A minibinder for the nickel chaperone HypA

Our target is HypA from Lutibacter, a nickel metallochaperone involved in hydrogenase maturation. The site is a strand at the end of the chain shown here, together with the helix beside it.

Target sequence: MHELSIALGIVKISEDETAKAKAKKVTKIELEIGELSGVELESLNFVWESAIKDSVLEFAEKEINIIKGKGKCIDCDTEFDMKFIYDTCPKCNSNFKGILQGKELRVKALEVI

We start from this 87-residue minibinder: EEKIRIFFFRVPLPDGGEAPAVLTFRLRDDDDDDDDDGDFRSSGGLSYRLRRVGDDDDDDYVVYDVEFFDDNGNVVYRRLIRLRRRQ

Here is the predicted structure of the unmutated complex.
Amino acid sequence: MHELSIALGIVKISEDETAKAKAKKVTKIELEIGELSGVELESLNFVWESAIKDSVLEFAEKEINIIKGKGKCIDCDTEFDMKFIYDTCPKCNSNFKGILQGKELRVKALEVI
Amino acid sequence: EEKIRIFFFRVPLPDGGEAPAVLTFRLRDDDDDDDDDGDFRSSGGLSYRLRRVGDDDDDDYVVYDVEFFDDNGNVVYRRLIRLRRRQ
């Protein structure tokens, strides 16, 4: 399952960094997840408890910061909000755009003890 | 127990690549203010500077401006971070 693999990767990163800091547990994890990342939040939340069991994250508070999708039209340079990767330019209906933000999938911060 | 905060950055470089950077703060029970430096790890020869720029949420958080520098001393990236104030 895609979201389970993502959650397990986050656990791995968190365990590695907790160990480097010579700490034992994560008390809070902050994630950045872009609207255009392809991650379904309900699916991620569903697998999260299984993924973190017996890990440094087991009792951590989870905070998810959603990064709004934004694109820039290649044809007319209009910057616009995007909810889906296939959204078109609202000014000229072009399909050709650059993604300015919204593909994030990363750990932003950890609080460890 | 010591509270430690770890921040992750992906710093864009002038050559079009990115360098990962990790800033680790160790917070102790004192009235820490101007010496809020942390352990810093990066690839690509980056350095950083913290500058306190304000407070947030009824003084529950301190806001820092983090600047990242290349080997020539040029600012290549900036970001704001929030640290929960110790009580």
């Amino acid at each position: 399952m895609h979201e389970l693999s993502i959650a397990l990767g986050i656990v791995k990163i968190s365990e590695d960094e907790t160990a480097k800091a010579k700490a034992k547990k994560v008390t809070k994890i902050e994630l950045e997840i872009g609207e255009l990342s392809g991650v379904e939040l309900e699916s991620l939340n569903f697998v999260w408890e299984s993924a973190i069991k017996d890990s440094v994250l087991e009792f951590a508070e989870k905070e998810i910061n959603i990064i709004k999708g934004k694109g820039k039209c290649i044809d007319c340079d209009t910057e616009f909000d995007m909810k889906f990767i296939y959204d078109t330019c609202p000014k000229c209906n072009s399909n050709f755009k650059g993604i300015l933000q919204g593909k994030e999938l990363r750990v932003k911060a950890l609080e460890v003890i | 127990e010591e509270k430690i905060r770890i921040f992750f950055f992906r710093v864009p470089l002038p050559d079009g690549g990115e360098a990962p950077a990790v800033l680790t703060f160790r917070l102790r029970d004192d009235d820490d203010d101007d010496d809020d430096d942390g352990d810093f790890r990066s690839s690509g020869g980056l350095s950083y500077r913290l500058r306190r720029v304000g407070d947030d949420d009824d003084d529950d958080y301190v806001v820092y401006d983090v600047e990242f520098f290349d080997d020539n001393g040029n600012v290549v990236y900036r970001r704001l971070i929030r640290l929960r104030r110790r009580q």

All structures and binding outcomes here are predicted, not measured.

At the outset, the binder's first strand lies alongside the target's strand, with binder Ile4, Ile6 and Phe8 making backbone hydrogen bonds to target Val112, Leu110 and Lys108, respectively. Each candidate is made from, and compared with, the best design so far, which we call the current lead.

1. We begin with Phe8Leu/Asp55Ala. Binder Phe8 rests against target Ile13, Glu17, Val107, Ala109 and Leu110, while Asp55, in the binder's fourth strand, has no lasting target contact. Predicted binding improves, and both swaps enter the current lead. Leu8 keeps the backbone bond and touches target Glu17 and Leu110. Leucine may fit more easily between helix and strand, but we cannot separate the two swaps.

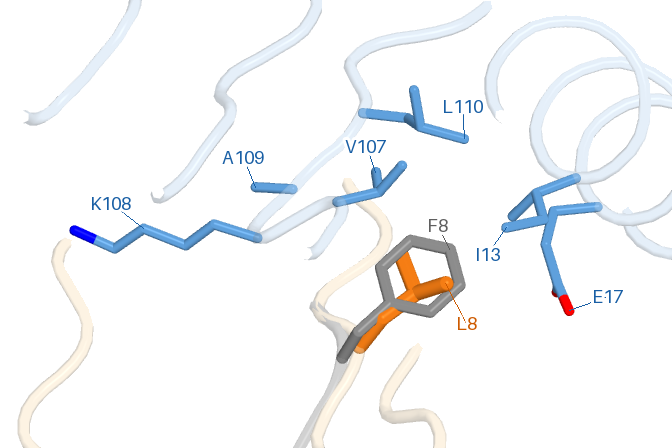
Phe8Leu, with the old side chain in gray, the new one in orange, and target residues including Ile13, Glu17 and Leu110 in blue. Dashes in these pictures mark polar contacts in a single prediction; the description keeps to bonds found in a majority of the models.

2. Next comes Leu8Ser/Arg79Tyr. Binder Leu8 touches target Glu17 and Leu110, and Arg79, in the binder's sixth strand, sits near the similarly charged target Arg106. Should these swaps go ahead, the current lead is expected to remain by far the better binder. No reliable bound arrangement emerges. Small, polar serine may give up useful nonpolar contact, though the tyrosine could also contribute.

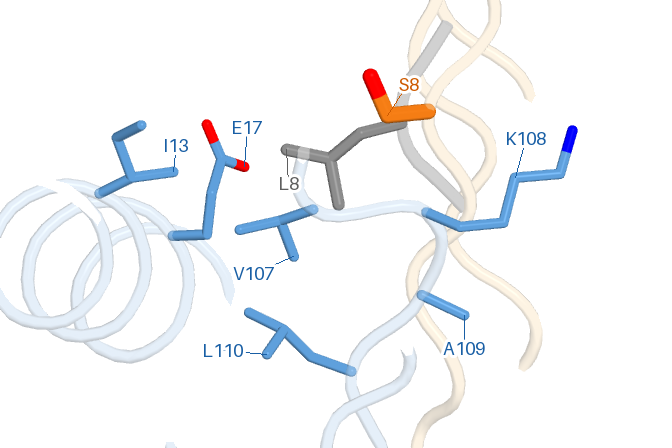
Leu8Ser among target Ile13, Glu17, Val107 and Leu110.

3. Ile6Val/Leu8Lys changes two neighbors on one face of the binder's first strand. Both meet target Glu17, with Ile6 also touching target Val112 and Leu8 target Leu110. The pair makes the design bind far worse in the prediction, and its placement is uncertain. Plausibly, lysine brings charge into a partly nonpolar space while valine removes packing nearby.

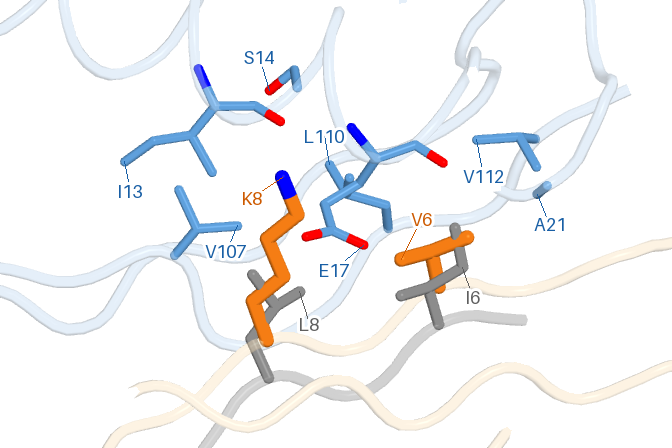
Ile6Val/Leu8Lys laid onto the earlier design's pose, with target Ile13, Glu17, Leu110 and Val112.

4. Now consider Ile6Lys/Arg26Trp. Binder Ile6 lies against target Glu17 and Val112, and Arg26, in the binder's second strand, hydrogen-bonds to the backbone of target Ala21. Computed affinity falls far below the current lead's, with no dependable pose to inspect. Putting a charge in place of a hydrophobic contact could be costly, as could replacing the arginine with a bulky ring.

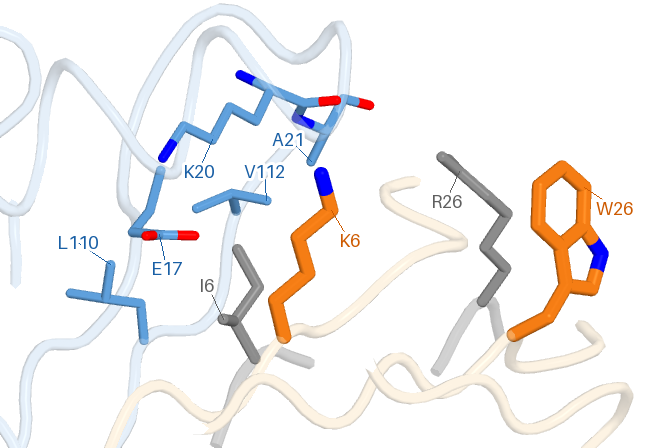
Ile6Lys/Arg26Trp laid onto the earlier design's pose, beside target Glu17, Lys20, Ala21 and Val112.

5. Leu8Ala/Arg79Glu shortens the binder side chain touching target Glu17 and Leu110, and reverses the charge near target Arg106. The predicted verdict is strongly destabilizing for binding. Binder Glu79 gains a salt bridge to target Lys108, and binder Arg5 one to target Glu111, while binder Arg10 approaches the positive target Arg106. Ala8 holds on through its backbone alone. The new bridges apparently cannot offset the other changes.

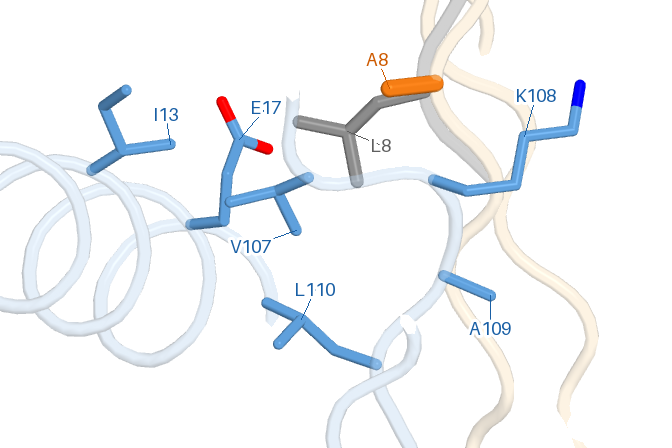
Leu8Ala with target Glu17, Lys108 and Leu110.

6. In Leu8Met/Arg26Lys, we replace the binder's leucine against target Glu17 and Leu110, and its arginine bonded to target Ala21. Modelled binding resembles that of the current lead, which stays in place. Met8 reaches target Ile13, Glu17 and Val107, while Lys26 finds no steady partner. Flexible, nonpolar methionine seems an acceptable substitute, although the two swaps could be offsetting each other.

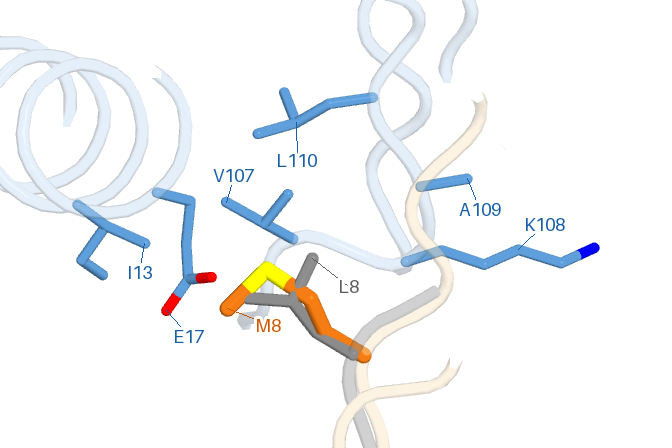
Leu8Met beside target Ile13, Glu17 and Val107.

7. Ile6Val alone removes one carbon from the binder side chain touching target Glu17 and Val112. Relative to the current lead, predicted binding deteriorates. Val6 keeps the backbone bond to target Leu110 but loses the side-chain contacts, suggesting that it is too short. Meanwhile, binder Arg5 moves its salt bridge from target Glu30 to Glu111.

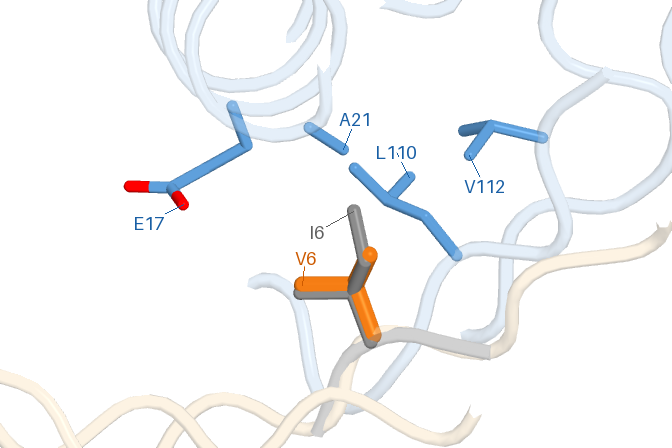
Ile6Val with target Glu17, Ala21, Leu110 and Val112.

8. Ile6Phe puts an aromatic ring where the binder's isoleucine meets target Glu17 and Val112. If we make this swap, the current lead is predicted to be much the better binder. Yet Phe6 keeps those contacts and the backbone bond, and adds packing against target Leu110. The contacts do not explain the loss, though the ring may be an awkward fit.

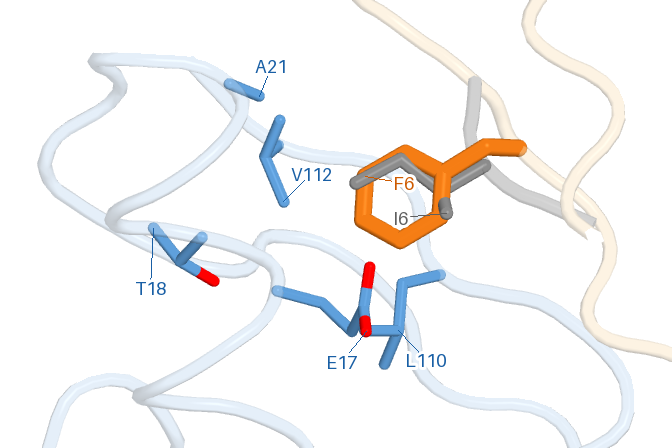
Ile6Phe among target Glu17, Thr18, Leu110 and Val112.

9. Ile6Val/Phe7Ile alters adjacent binder residues, the first touching target Glu17 and Val112, the second target Ala109. Together the swaps make the design a weaker binder in the prediction. Val6 again keeps only its backbone bond, and Ile7 merely grazes target Lys108 and Ala109. Valine alone also weakens predicted binding, so it may account for much of this result.

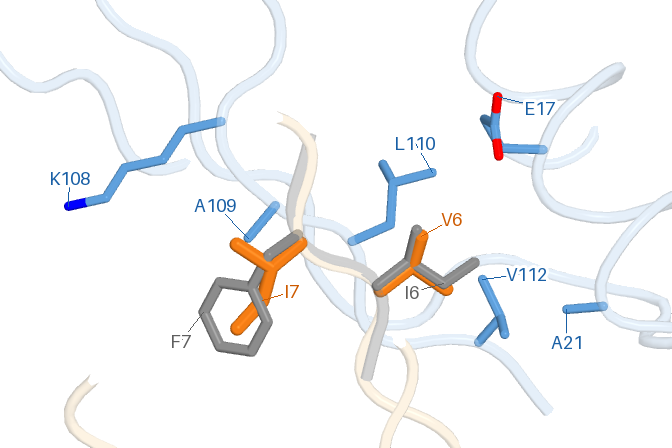
Ile6Val/Phe7Ile with target Glu17, Lys108, Ala109 and Val112.

10. Our next candidate is Leu8Thr/Arg41Trp. Binder Leu8 contacts target Glu17 and Leu110, while Arg41, in the binder's third strand, forms a salt bridge with that same glutamate, near target Lys20. Computed affinity declines sharply. Thr8 hydrogen-bonds to the backbone of target Val107 but lacks leucine's packing, and Trp41 makes no lasting contact. Either the lost packing or the lost bridge could be responsible.

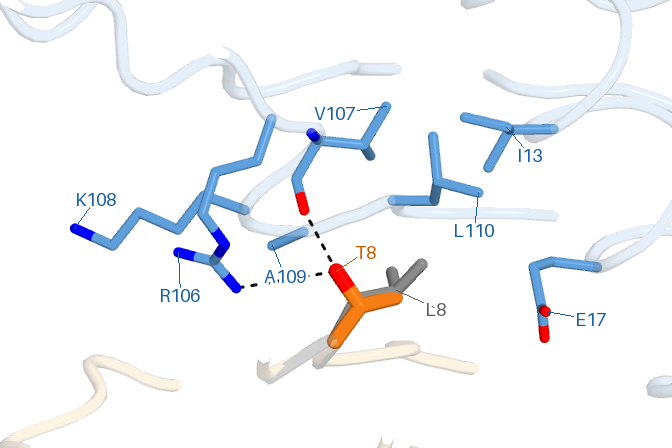
Leu8Thr beside target Glu17, Val107, Lys108 and Leu110.

11. Arg41Glu reverses the charge of the binder residue that pairs with target Glu17 and lies near target Lys20. The computed verdict is destabilizing for binding. Glu41 settles on no target partner, not even the lysine. This suggests that arginine's attraction to the glutamate outweighs any repulsion from its positive neighbor.

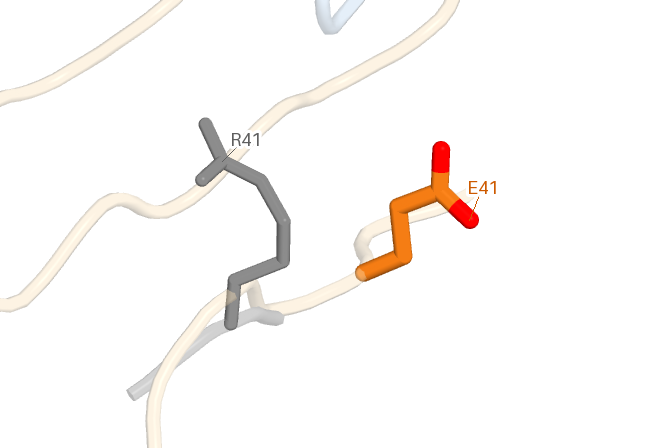
Arg41Glu, with the old binder laid onto the new pose and no target residue close enough to draw.

12. Leu8Glu places a carboxylate where the binder's leucine touches target Glu17 and Leu110. Predicted binding trails far behind the current lead's, and the binder cannot be placed with confidence. A likely reason is that the new charge would be partly buried beside the target's own negative Glu17.

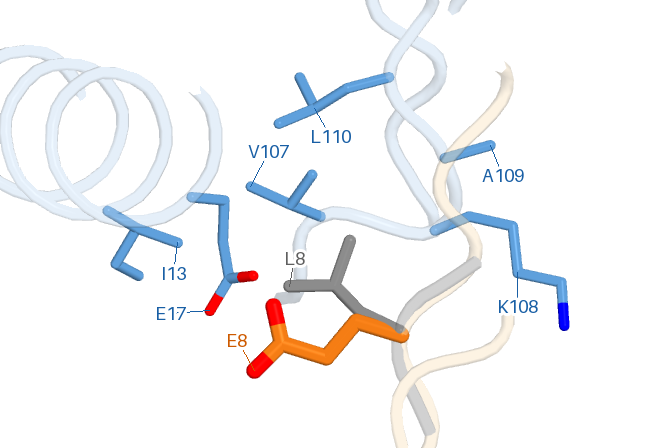
Leu8Glu with target Ile13, Glu17 and Leu110.

13. Leu8Trp brings the largest side chain to that same binder position, against target Glu17 and Leu110. Relative to the current lead, modelled binding deteriorates severely. No trustworthy complex emerges. Since phenylalanine, leucine and methionine can all sit here, tryptophan probably exceeds the available room.

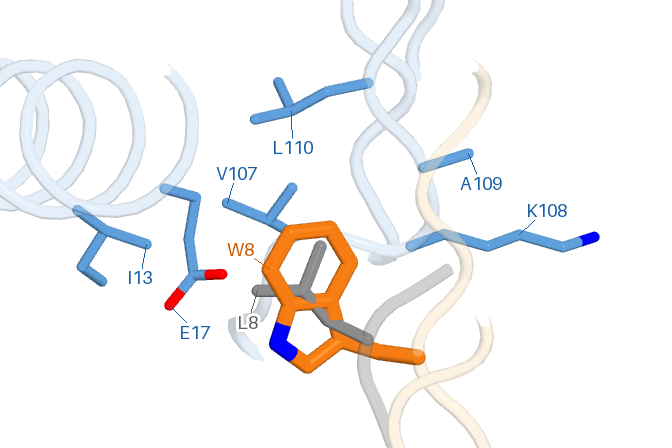
Leu8Trp among target Ile13, Glu17, Val107 and Leu110.

14. Leu8Met/Arg79Trp replaces the binder's leucine at target Glu17 and Leu110, and its arginine near target Arg106. With these swaps made, the current lead is expected to win by a wide margin. Met8 nestles against target Ile13, Glu17, Val107 and Leu110, whereas Trp79 has no stable contact. Methionine appears tolerated in candidate 6, so suspicion falls on the swap at 79.

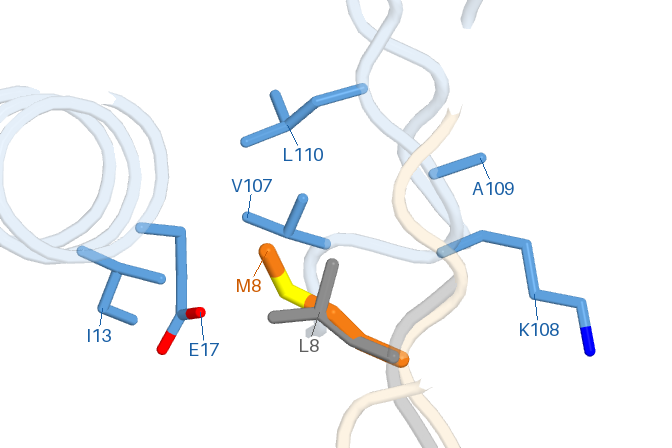
Leu8Met with target Ile13, Glu17, Val107 and Leu110.

15. Thr24Ile changes a residue in the binder's second strand that has no lasting target contact. The swap makes the design bind better in the prediction, and it joins the current lead. Ile24 also stays clear of the target. Binder Arg5 shifts from target Glu30 to Glu111, but it does so in losing candidates too, so contacts leave the gain unexplained. Isoleucine may steady the binder's own sheet.

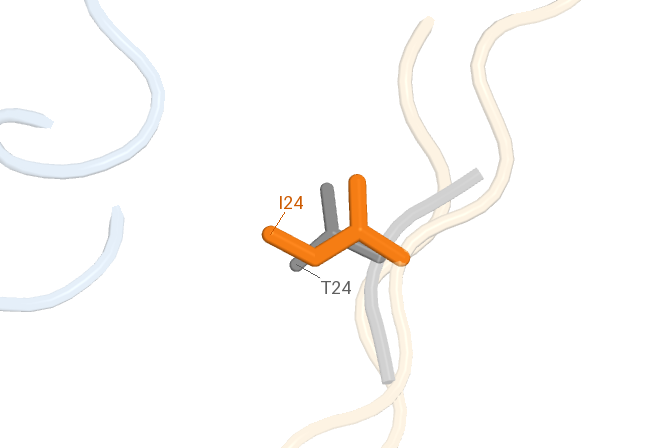
Thr24Ile, with no target residue near enough to be drawn.

16. Arg79Ala trims a binder arginine that, in the current lead, forms a salt bridge with target Glu32 near target Arg106 and Lys108. Computed affinity drops steeply. Ala79 has no steady partner, and binder Arg41 loses its hold on target Glu17 and Lys20, although binder Ile6 and Leu8 gain some packing. Arg79 may therefore help set the angle at which the whole binder sits.

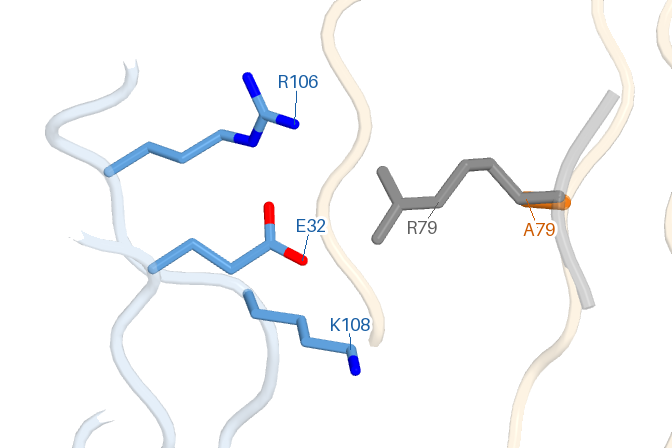
Arg79Ala with target Glu32, Arg106 and Lys108.

17. Arg79Val replaces the same binder arginine, the partner of target Glu32, with a residue common in strands. The predicted effect on binding is heavily destabilizing. Val79 does not engage the target, and binder Arg84 loses its salt bridge to target Glu111. Suiting a strand seems insufficient here without arginine's reach and charge.

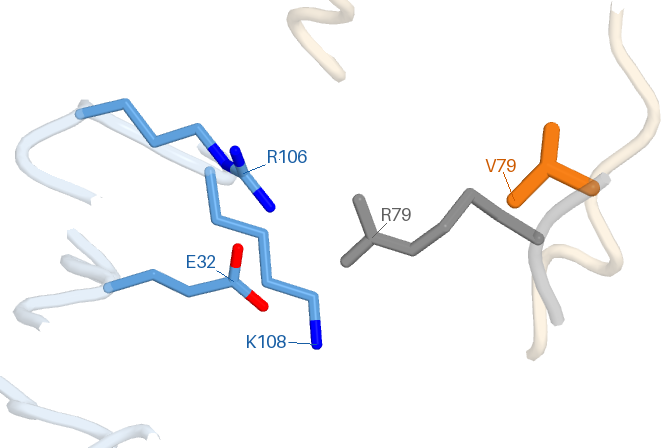
Arg79Val with target Glu32, Arg106 and Lys108.

18. Glu1Gln/Gly38Val changes the binder's first residue, in a loop touching target Ile113, and a third-strand glycine with no steady target contact. Predicted binding surpasses that of the current lead, and both swaps are kept. Gln1 only brushes target Ile113, Val38 stays off the interface, and binder Arg26 regains its bond to the backbone of target Ala21. Valine might stiffen the strand, but neither swap is tested alone.

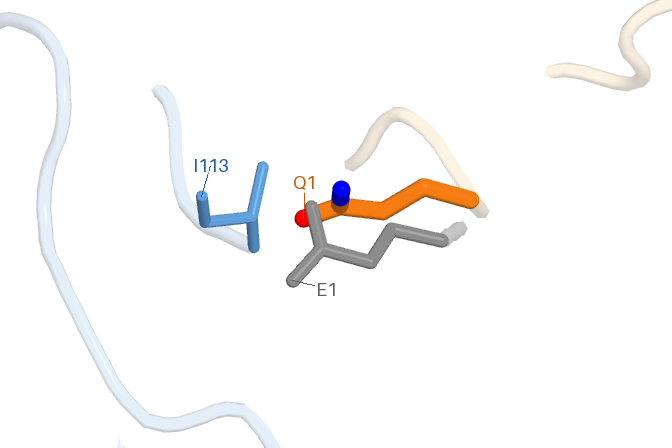
Glu1Gln beside target Ile113.

The best design overall is candidate 18, which carries Glu1Gln/Phe8Leu/Thr24Ile/Gly38Val/Asp55Ala. It is predicted to bind far better than the starting design, and its interface is modelled with confidence.

Final sequence: QEKIRIFLFRVPLPDGGEAPAVLIFRLRDDDDDDDDDVDFRSSGGLSYRLRRVGADDDDDYVVYDVEFFDDNGNVVYRRLIRLRRRQ

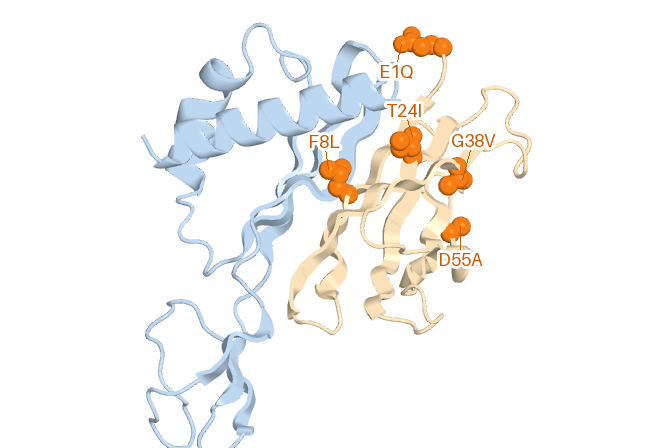
The final complex, with the target in pale blue, the binder in pale orange, and side chains that differ from the start as orange spheres.

So what does HypA want from a binder? The predictions favor a strand paired with its own, through backbone bonds from binder positions 4, 6 and 8 to target Val112, Leu110 and Lys108. The side chains facing the target's helix do best when nonpolar and medium-sized. At binder position 6, that means isoleucine over valine or phenylalanine. At position 8 it means leucine, or perhaps methionine, while every candidate with a small, polar or charged residue there, or with tryptophan, fares far worse.

Around that core, the predictions favor keeping binder Arg41 and Arg79, which reach target Glu17 and Glu32. Avoid removing such arginines merely because positive target residues lie nearby. Finally, the favored design has isoleucine at 24 and valine at 38, neither in steady contact with the target, which hints that supporting the binder's own sheet is worthwhile too.